Interviewer: The target is a ribbon-helix-helix domain-containing protein from Sphingomonas: MITAPAGGFHGPVKRSVTIAGHQTSISLEPVFWQALEAAAARKALPLSALVAEIDALRILATDPPNLASAIRTWLFVTC

The starting nanobody, numbered sequentially along its chain, is: QVQLQESGGGLVMTGGSLRLSCAVSGRIDSNYVVAWFRQAPGKEREFVSGMYWSDGSTYSADSVKDRFTISRDKTKNTVYLQMNSLKPEDTAVYYCAARRYYGSSSNGDKLSKLYWGQGTQVTVSS

Computed backbone of the complex, before any changes:
């Protein structure tokens, strides 16, 4: 029998981020927000700057996912 | 519909410089991203440098960010790639690409298809 994650399951939290003059609303679960904040700290970047880097790579992909999906994927494979 | 035409490729010595141009036909507005990619023989196409049309902000691959600069001339509807300190590993076909990006506030996904130019060959000899 599998075990729930520490702190339990939580729904996504919506936050607004400005990228290249565009406001973008992102919905991520708290564990992903925490991981994203930690990744930004490790890279010495503001959160919005890290999101902009992920977005730049996302929007140039052949079959781009939405931004939340790209962020979760990036976090999973790099953290 | 957007059409892209690259020019400026050629043969250059190691340490040399070259400027590529991408002439864009069709409407480009503040909701576009324009970028350069390259593909060396037997390798996958890789991102080089890109620009958000909205504010001109740029992003470059780590391998080129100290040597290559993307820029634009809005009057000529043209995007440039200035390549300095060229190395043999920069040898590739260079492609210009563009995509309409709306910057959606809720799910981010009114992207057009990615438009490609025909490519221009850059060869760096040692």
């Amino acid at each position: 029998m599998i075990t729930a994650p520490a702190g339990g399951f939580h729904g996504p939290v919506k936050r607004s981020v400005t990228i290249a003059g565009h406001q973008t609303s992102i919905s991520l679960e708290p564990v992903f927000w925490q991981a994203l904040e930690a990744a930004a700290a490790r890279k010495a970047l503001p959160l919005s700057a890290l999101v902009a880097e992920i977005d730049a790579l996302r929007i140039l992909a052949t079959d781009p996912p939405n931004l939340a999906s790209a962020i979760r994927t990036w976090l999973f494979v790099t953290c | 519909q957007v059409q892209l035409q690259e020019s400026g490729g050629g043969l250059v010595m190691t340490g040399g410089s070259l400027r590529l141009s991408c002439a864009v036909s069709g409407r480009i507005d503040s909701n576009y991203v324009v970028a350069w990619f390259r593909q060396a023989p037997g390798k996958e196409r890789e991102f080089v440098s890109g620009m958000y049309w909205s504010d001109g902000s740029t992003y470059s691959a780590d391998s080129v960010k100290d040597r290559f600069t993307i820029s634009r001339d809005k009057t000529k509807n043209t995007v440039y790639l200035q390549m300095n300190s060229l190395k043999p590993e920069d040898t590739a076909v260079y492609y210009c690409a563009a995509r309409r990006y709306y910057g959606s506030s809720s799910n981010g996904d009114k992207l057009s298809k990615l438009y490609w130019g025909q490519g221009t060959q850059v060869t760096v000899s040692s």

Where do they meet?

Designer: The structures are computer models, and every binding outcome is a prediction drawn from them. The nanobody covers a target helix bearing Asp55, Ala56, Arg58, Ile59 and Leu60, the following loop around Pro64, and a neighboring patch from Ile19 to His22.

Interviewer: What does the first step, N107S, do?

Designer: Asn107, in the binder's CDR3, only grazes target Asn66 and Leu67. The ranking is essentially unchanged, so the starting design remains the baseline. Serine finds no lasting contact, and binder Asn31 loses its hydrogen bond to target His22, apparently at little cost.

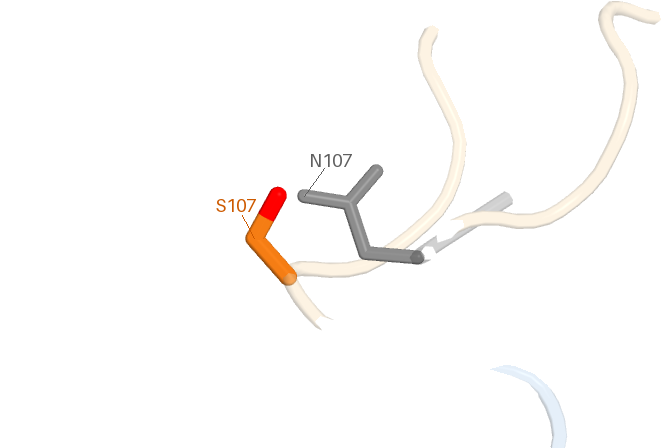
N107S, with no target residue close enough to draw; close-ups show old side chains in gray, new ones in orange and target residues in blue. Only one of the repeated predictions is pictured each time, with dashes for its possible hydrogen bonds; the text goes by what most predictions agree on, which may be fewer bonds.

Interviewer: And Y101L, G103P and G108K together?

Designer: All are in CDR3. Tyr101 hydrogen-bonds to target Asp55 and rests against Ile59, Gly103 brushes target His22 and Thr24, and Gly108 has no steady partner. The combination ranks lower and is dropped. It yields no reliable pose, so no single substitution can be blamed.

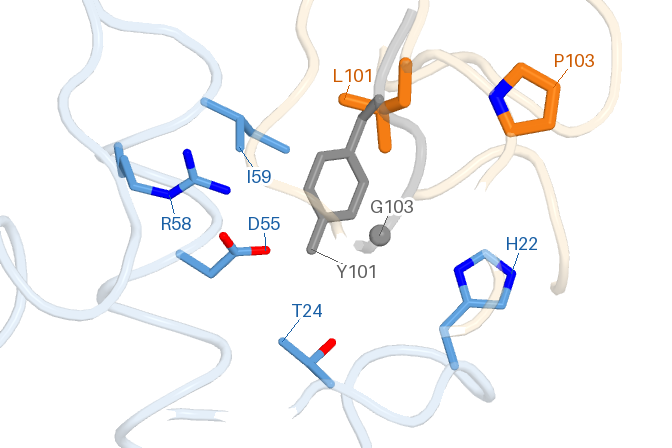
Y101L and G103P with target His22, Thr24, Asp55, Arg58 and Ile59.

Interviewer: What about Y52F, in CDR2?

Designer: Binder Tyr52 lies against target Ile19, Ala20 and Ala56, hydrogen-bonding to Asp55 and the Ala56 backbone. The variant scores level with the baseline, which stays. Phenylalanine keeps only the Ala20 contact, and binder Asn31 and Asp109 lose their polar links. The contacts don't explain this tolerance, though the hydroxyl seems dispensable.

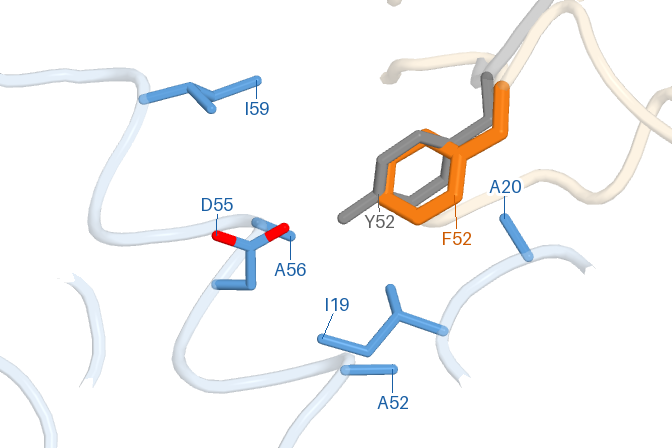
Y52F with target Ile19, Ala20, Ala52, Asp55, Ala56 and Ile59.

Interviewer: And Y52W?

Designer: It replaces the same tyrosine, between the target's Ala20 patch and helix. The calculation favors it, and it becomes the baseline. Tryptophan spans target Ile19, Ala20, Asp55, Ala56 and Ile59 and hydrogen-bonds to the Ala52 backbone. Its broader ring probably fills this largely nonpolar space better than either smaller ring.

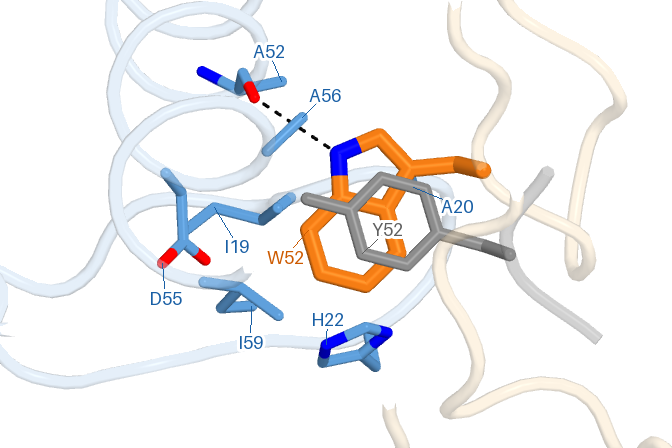
Y52W with target Ile19, Ala20, His22, Ala52, Asp55, Ala56 and Ile59.

Interviewer: How does G108Y fare?

Designer: Binder Gly108 has no regular contact with the target. The substitution is a predicted loss and is set aside. Tyrosine finds no partner either, but the pose shifts and binder Trp52 loses its backbone hydrogen bond. The effect may be indirect, through the loop's shape.

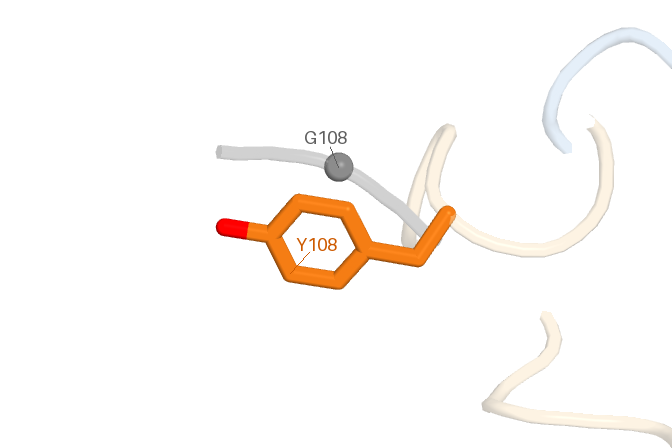
G108Y, with the old binder laid onto the new pose and no target residue close enough to draw.

Interviewer: What happens with D109V?

Designer: Asp109, in CDR3, forms a salt bridge with target Arg58 and touches Asn66. Valine is predicted to destabilize the complex greatly, so aspartate stays. No convincing pose emerges, plausibly because a nonpolar side chain cannot answer the arginine's charge.

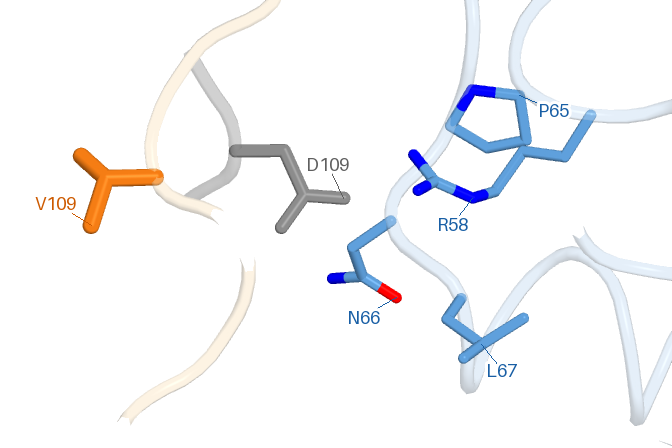
D109V with target Arg58, Pro65, Asn66 and Leu67.

Interviewer: Next come N31I, S54N and S104E.

Designer: Asn31 in CDR1 skims target His22, and Ser104 in CDR3 skims target Thr24. Ser54 in CDR2 sits against target Ala20 and hydrogen-bonds to its backbone. The trio scores far below the baseline and is discarded. Without a dependable pose, their individual effects remain unclear.

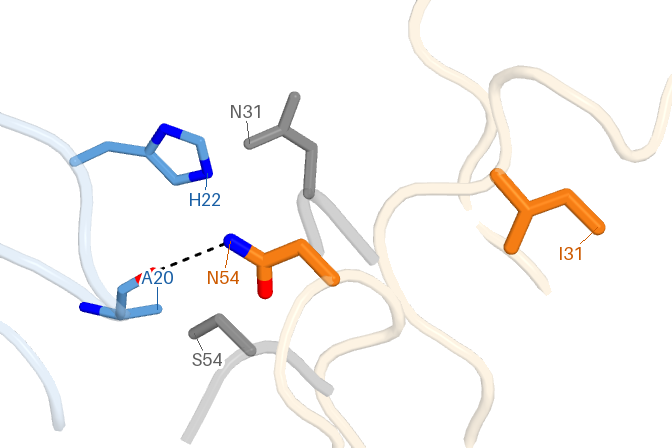
S54N and N31I with target Ala20 and His22.

Interviewer: What about Y59F, S104Y and L111Y?

Designer: Binder Tyr59 leans on target Ala52, Glu53 and Ala56. Binder Ser104 hardly reaches target Thr24, while binder Leu111 touches target Ile59 and Pro64. This set ranks higher, and all three are carried forward.

Tyr104 hydrogen-bonds to target His22 and Asp55 and contacts Thr24, Arg58 and Leu67. Tyr111 keeps leucine's contacts and adds a hydrogen bond to target Arg58, while Phe59 stays against target Glu53 and Ala56. The tyrosines' reach and hydroxyls could explain the gain, but no substitution is isolated.

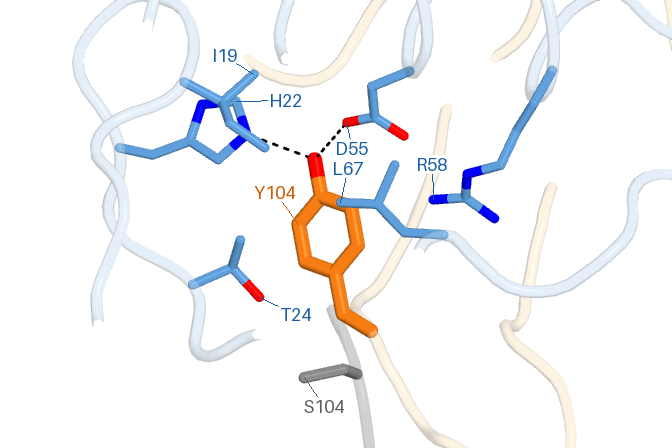
S104Y with target Ile19, His22, Thr24, Asp55, Arg58 and Leu67.

Interviewer: Does N107G change anything?

Designer: Binder Asn107 has no persistent target contact at this stage. The calculation shows no real preference, and the baseline stands. Glycine makes no contact either, so the side chain seems to matter little here.

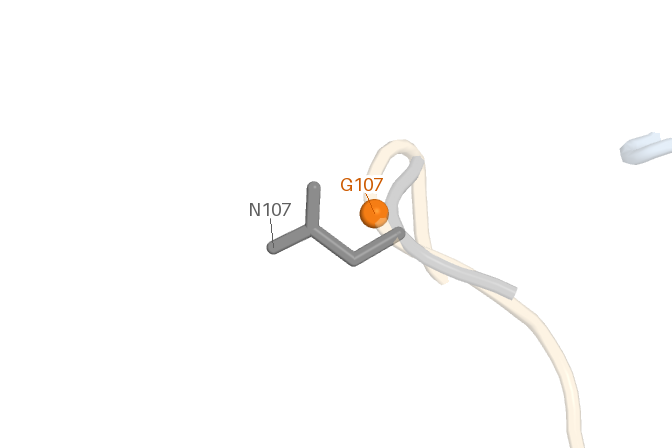
N107G, with no target residue close enough to draw.

Interviewer: And S54G?

Designer: Binder Ser54 hydrogen-bonds to the backbone of target Ala20. Glycine is disfavored, so serine is retained. That bond disappears, and binder Tyr101 and Tyr104 lose their hydrogen bonds to target His22. A polar side chain here may steady this whole edge of the interface.

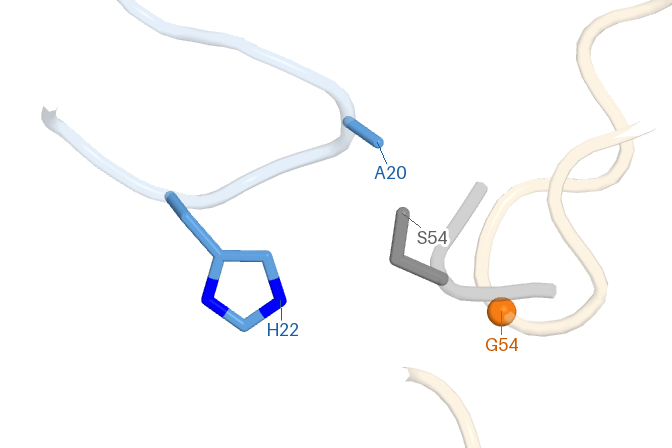
S54G with target Ala20 and His22.

Interviewer: What does G108Y do on the current baseline?

Designer: Binder Gly108 still lacks a steady partner. This time the substitution is predicted to stabilize the complex, and it is kept. Tyrosine again makes no lasting contact, but binder Ala35 and Phe47 regain target Leu60, and binder Arg99 adds a hydrogen bond to the target's Thr62 backbone. Other contacts fade, including binder Trp52's backbone bond. The reversal suggests an indirect effect that depends on the substitutions adopted in between.

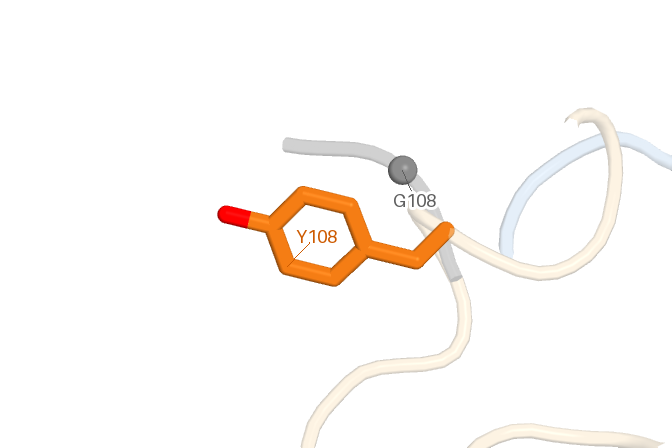
G108Y, with no target residue close enough to draw.

Interviewer: What about R99Y?

Designer: Arg99, in CDR3, hydrogen-bonds to the backbone of target Ile59, Ala61 and Thr62 and lies against Ile59 and Pro64. The variant is a large predicted loss and goes no further. It has no trustworthy pose. Arginine can donate hydrogen bonds to several carbonyls at a helix end, which tyrosine probably cannot reproduce.

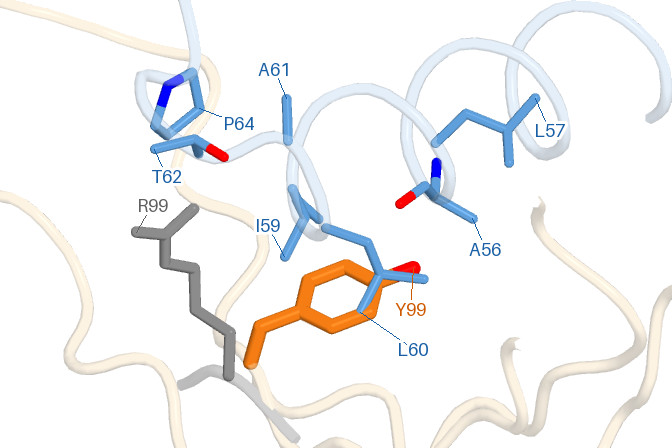
R99Y laid onto the earlier design's pose, with target Ala56, Leu57, Ile59, Leu60, Ala61, Thr62 and Pro64.

Interviewer: And S106T?

Designer: Ser106, in CDR3, touches target Asn66 and hydrogen-bonds to the Leu67 backbone. Threonine ranks much lower and is not kept. It holds neither contact, perhaps because its extra methyl group crowds a tight spot or alters the loop.

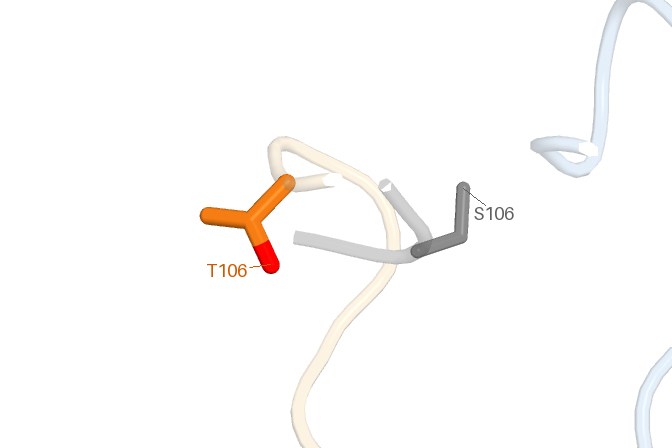
S106T, with the old binder laid onto the new pose and no target residue close enough to draw.

Interviewer: How do V33K, W52H and F59Y fare together?

Designer: Val33, in CDR1, sits against target Ile59 and Leu60. Binder Trp52 bridges the target's Ala20 patch and helix, and binder Phe59 touches target Ala56. The calculation strongly disfavors the set, leaving the baseline in place. No clear pose forms. A charge beside nonpolar residues and a smaller ring are both plausible causes, but they can't be separated.

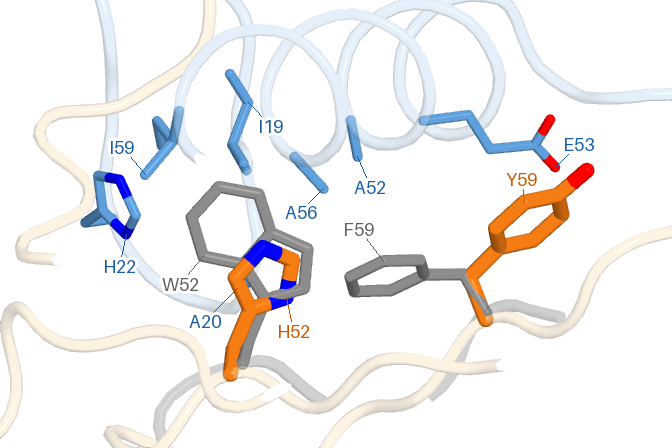
W52H and F59Y laid onto the earlier design's pose, with target Ile19, Ala20, His22, Ala52, Glu53, Ala56 and Ile59.

Interviewer: What about S54N alone?

Designer: Binder Ser54 still bonds to the target's Ala20 backbone. The variant ranks alongside the baseline and isn't adopted. Asparagine preserves the bond that glycine loses, suggesting that either polar side chain serves. It also hints that S54N alone doesn't account for its earlier trio's loss, though the baseline has since changed.

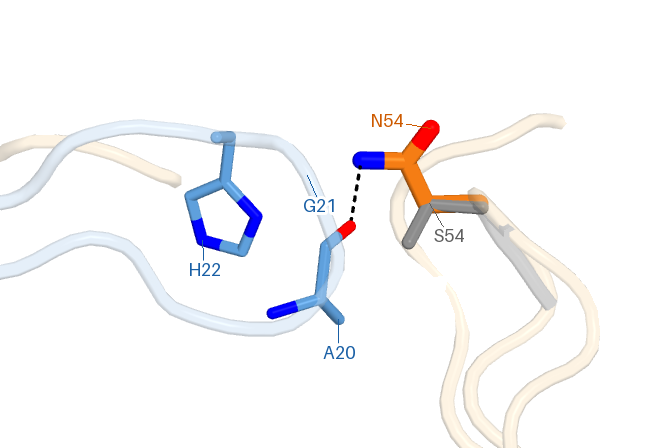
S54N with target Ala20, Gly21 and His22.

Interviewer: And Y101R?

Designer: Binder Tyr101 now rests against target His22 and Ile59. The prediction hardly moves, so tyrosine stays. Arginine keeps both contacts and adds a hydrogen bond to His22. Its long chain and flat tip can apparently stand in for the ring.

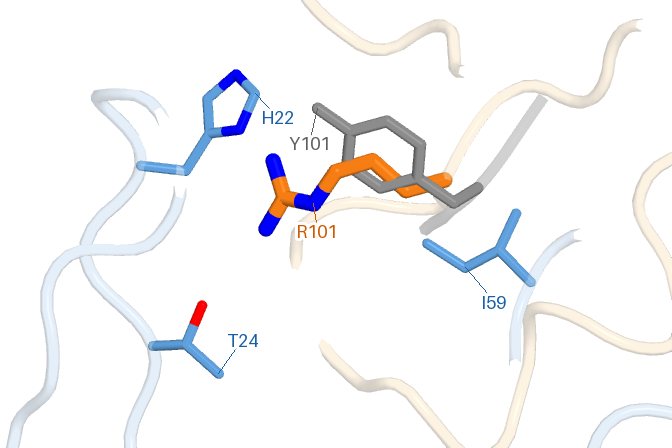
Y101R with target His22, Thr24 and Ile59.

Interviewer: What does D109N do?

Designer: It removes the charge from binder Asp109, the salt-bridge partner of target Arg58, while keeping nearly the same shape. It scores far below the baseline and is rejected. Asparagine only brushes target Arg58 and Pro64, and binder Arg99, Ser106 and Asn107 each lose a hydrogen bond. Taken with valine, this suggests the negative charge helps position CDR3.

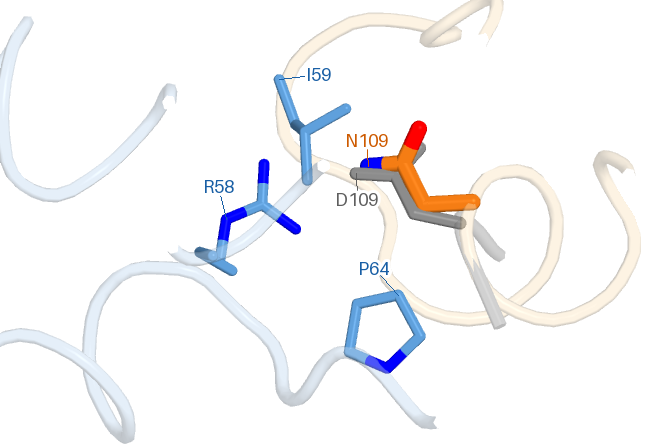
D109N with target Arg58, Ile59 and Pro64.

Interviewer: Which design is best overall?

Designer: The one carrying Y52W, Y59F, S104Y, G108Y and L111Y, which ranks far above the start and has a confidently modeled interface: QVQLQESGGGLVMTGGSLRLSCAVSGRIDSNYVVAWFRQAPGKEREFVSGMWWSDGSTFSADSVKDRFTISRDKTKNTVYLQMNSLKPEDTAVYYCAARRYYGYSSNYDKYSKLYWGQGTQVTVSS

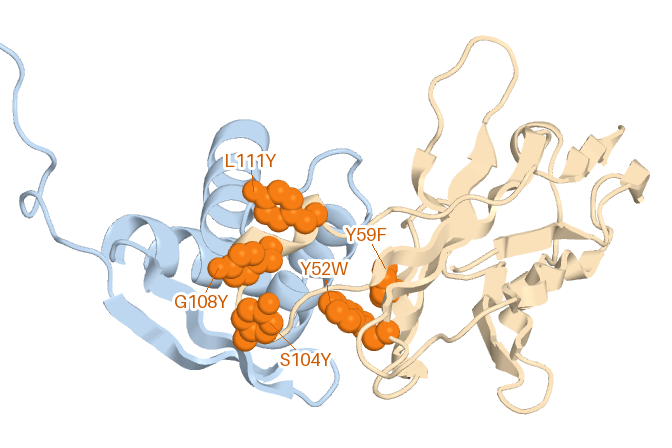
The final complex, with the target pale blue, the binder pale orange and side chains that differ from the start as orange spheres.

Interviewer: So what does this target want from a binder?

Designer: The predictions favor nonpolar cover for its helix. Binder Val33, Ala35, Phe37, Phe47 and Leu114 surround target Leu60, binder Phe59 meets target Ala56, and tryptophan at binder position 52 bridges the helix and the Ala20 patch. Around that, they favor binder Arg99 for the target's backbone carbonyls, a negative charge at 109 for target Arg58, a small serine at 106, and serine or asparagine at 54.

Binder position 101 accepts tyrosine or arginine, and 107 tolerates change where tested. Tyrosines at 104 and 111 are favored only as part of a group, and neither is among the final model's steady contacts, while tyrosine at 108 depends on context. The calculations advise against neutralizing binder Asp109, replacing Arg99 with tyrosine, branching the side chain at 106, or removing the one at 54.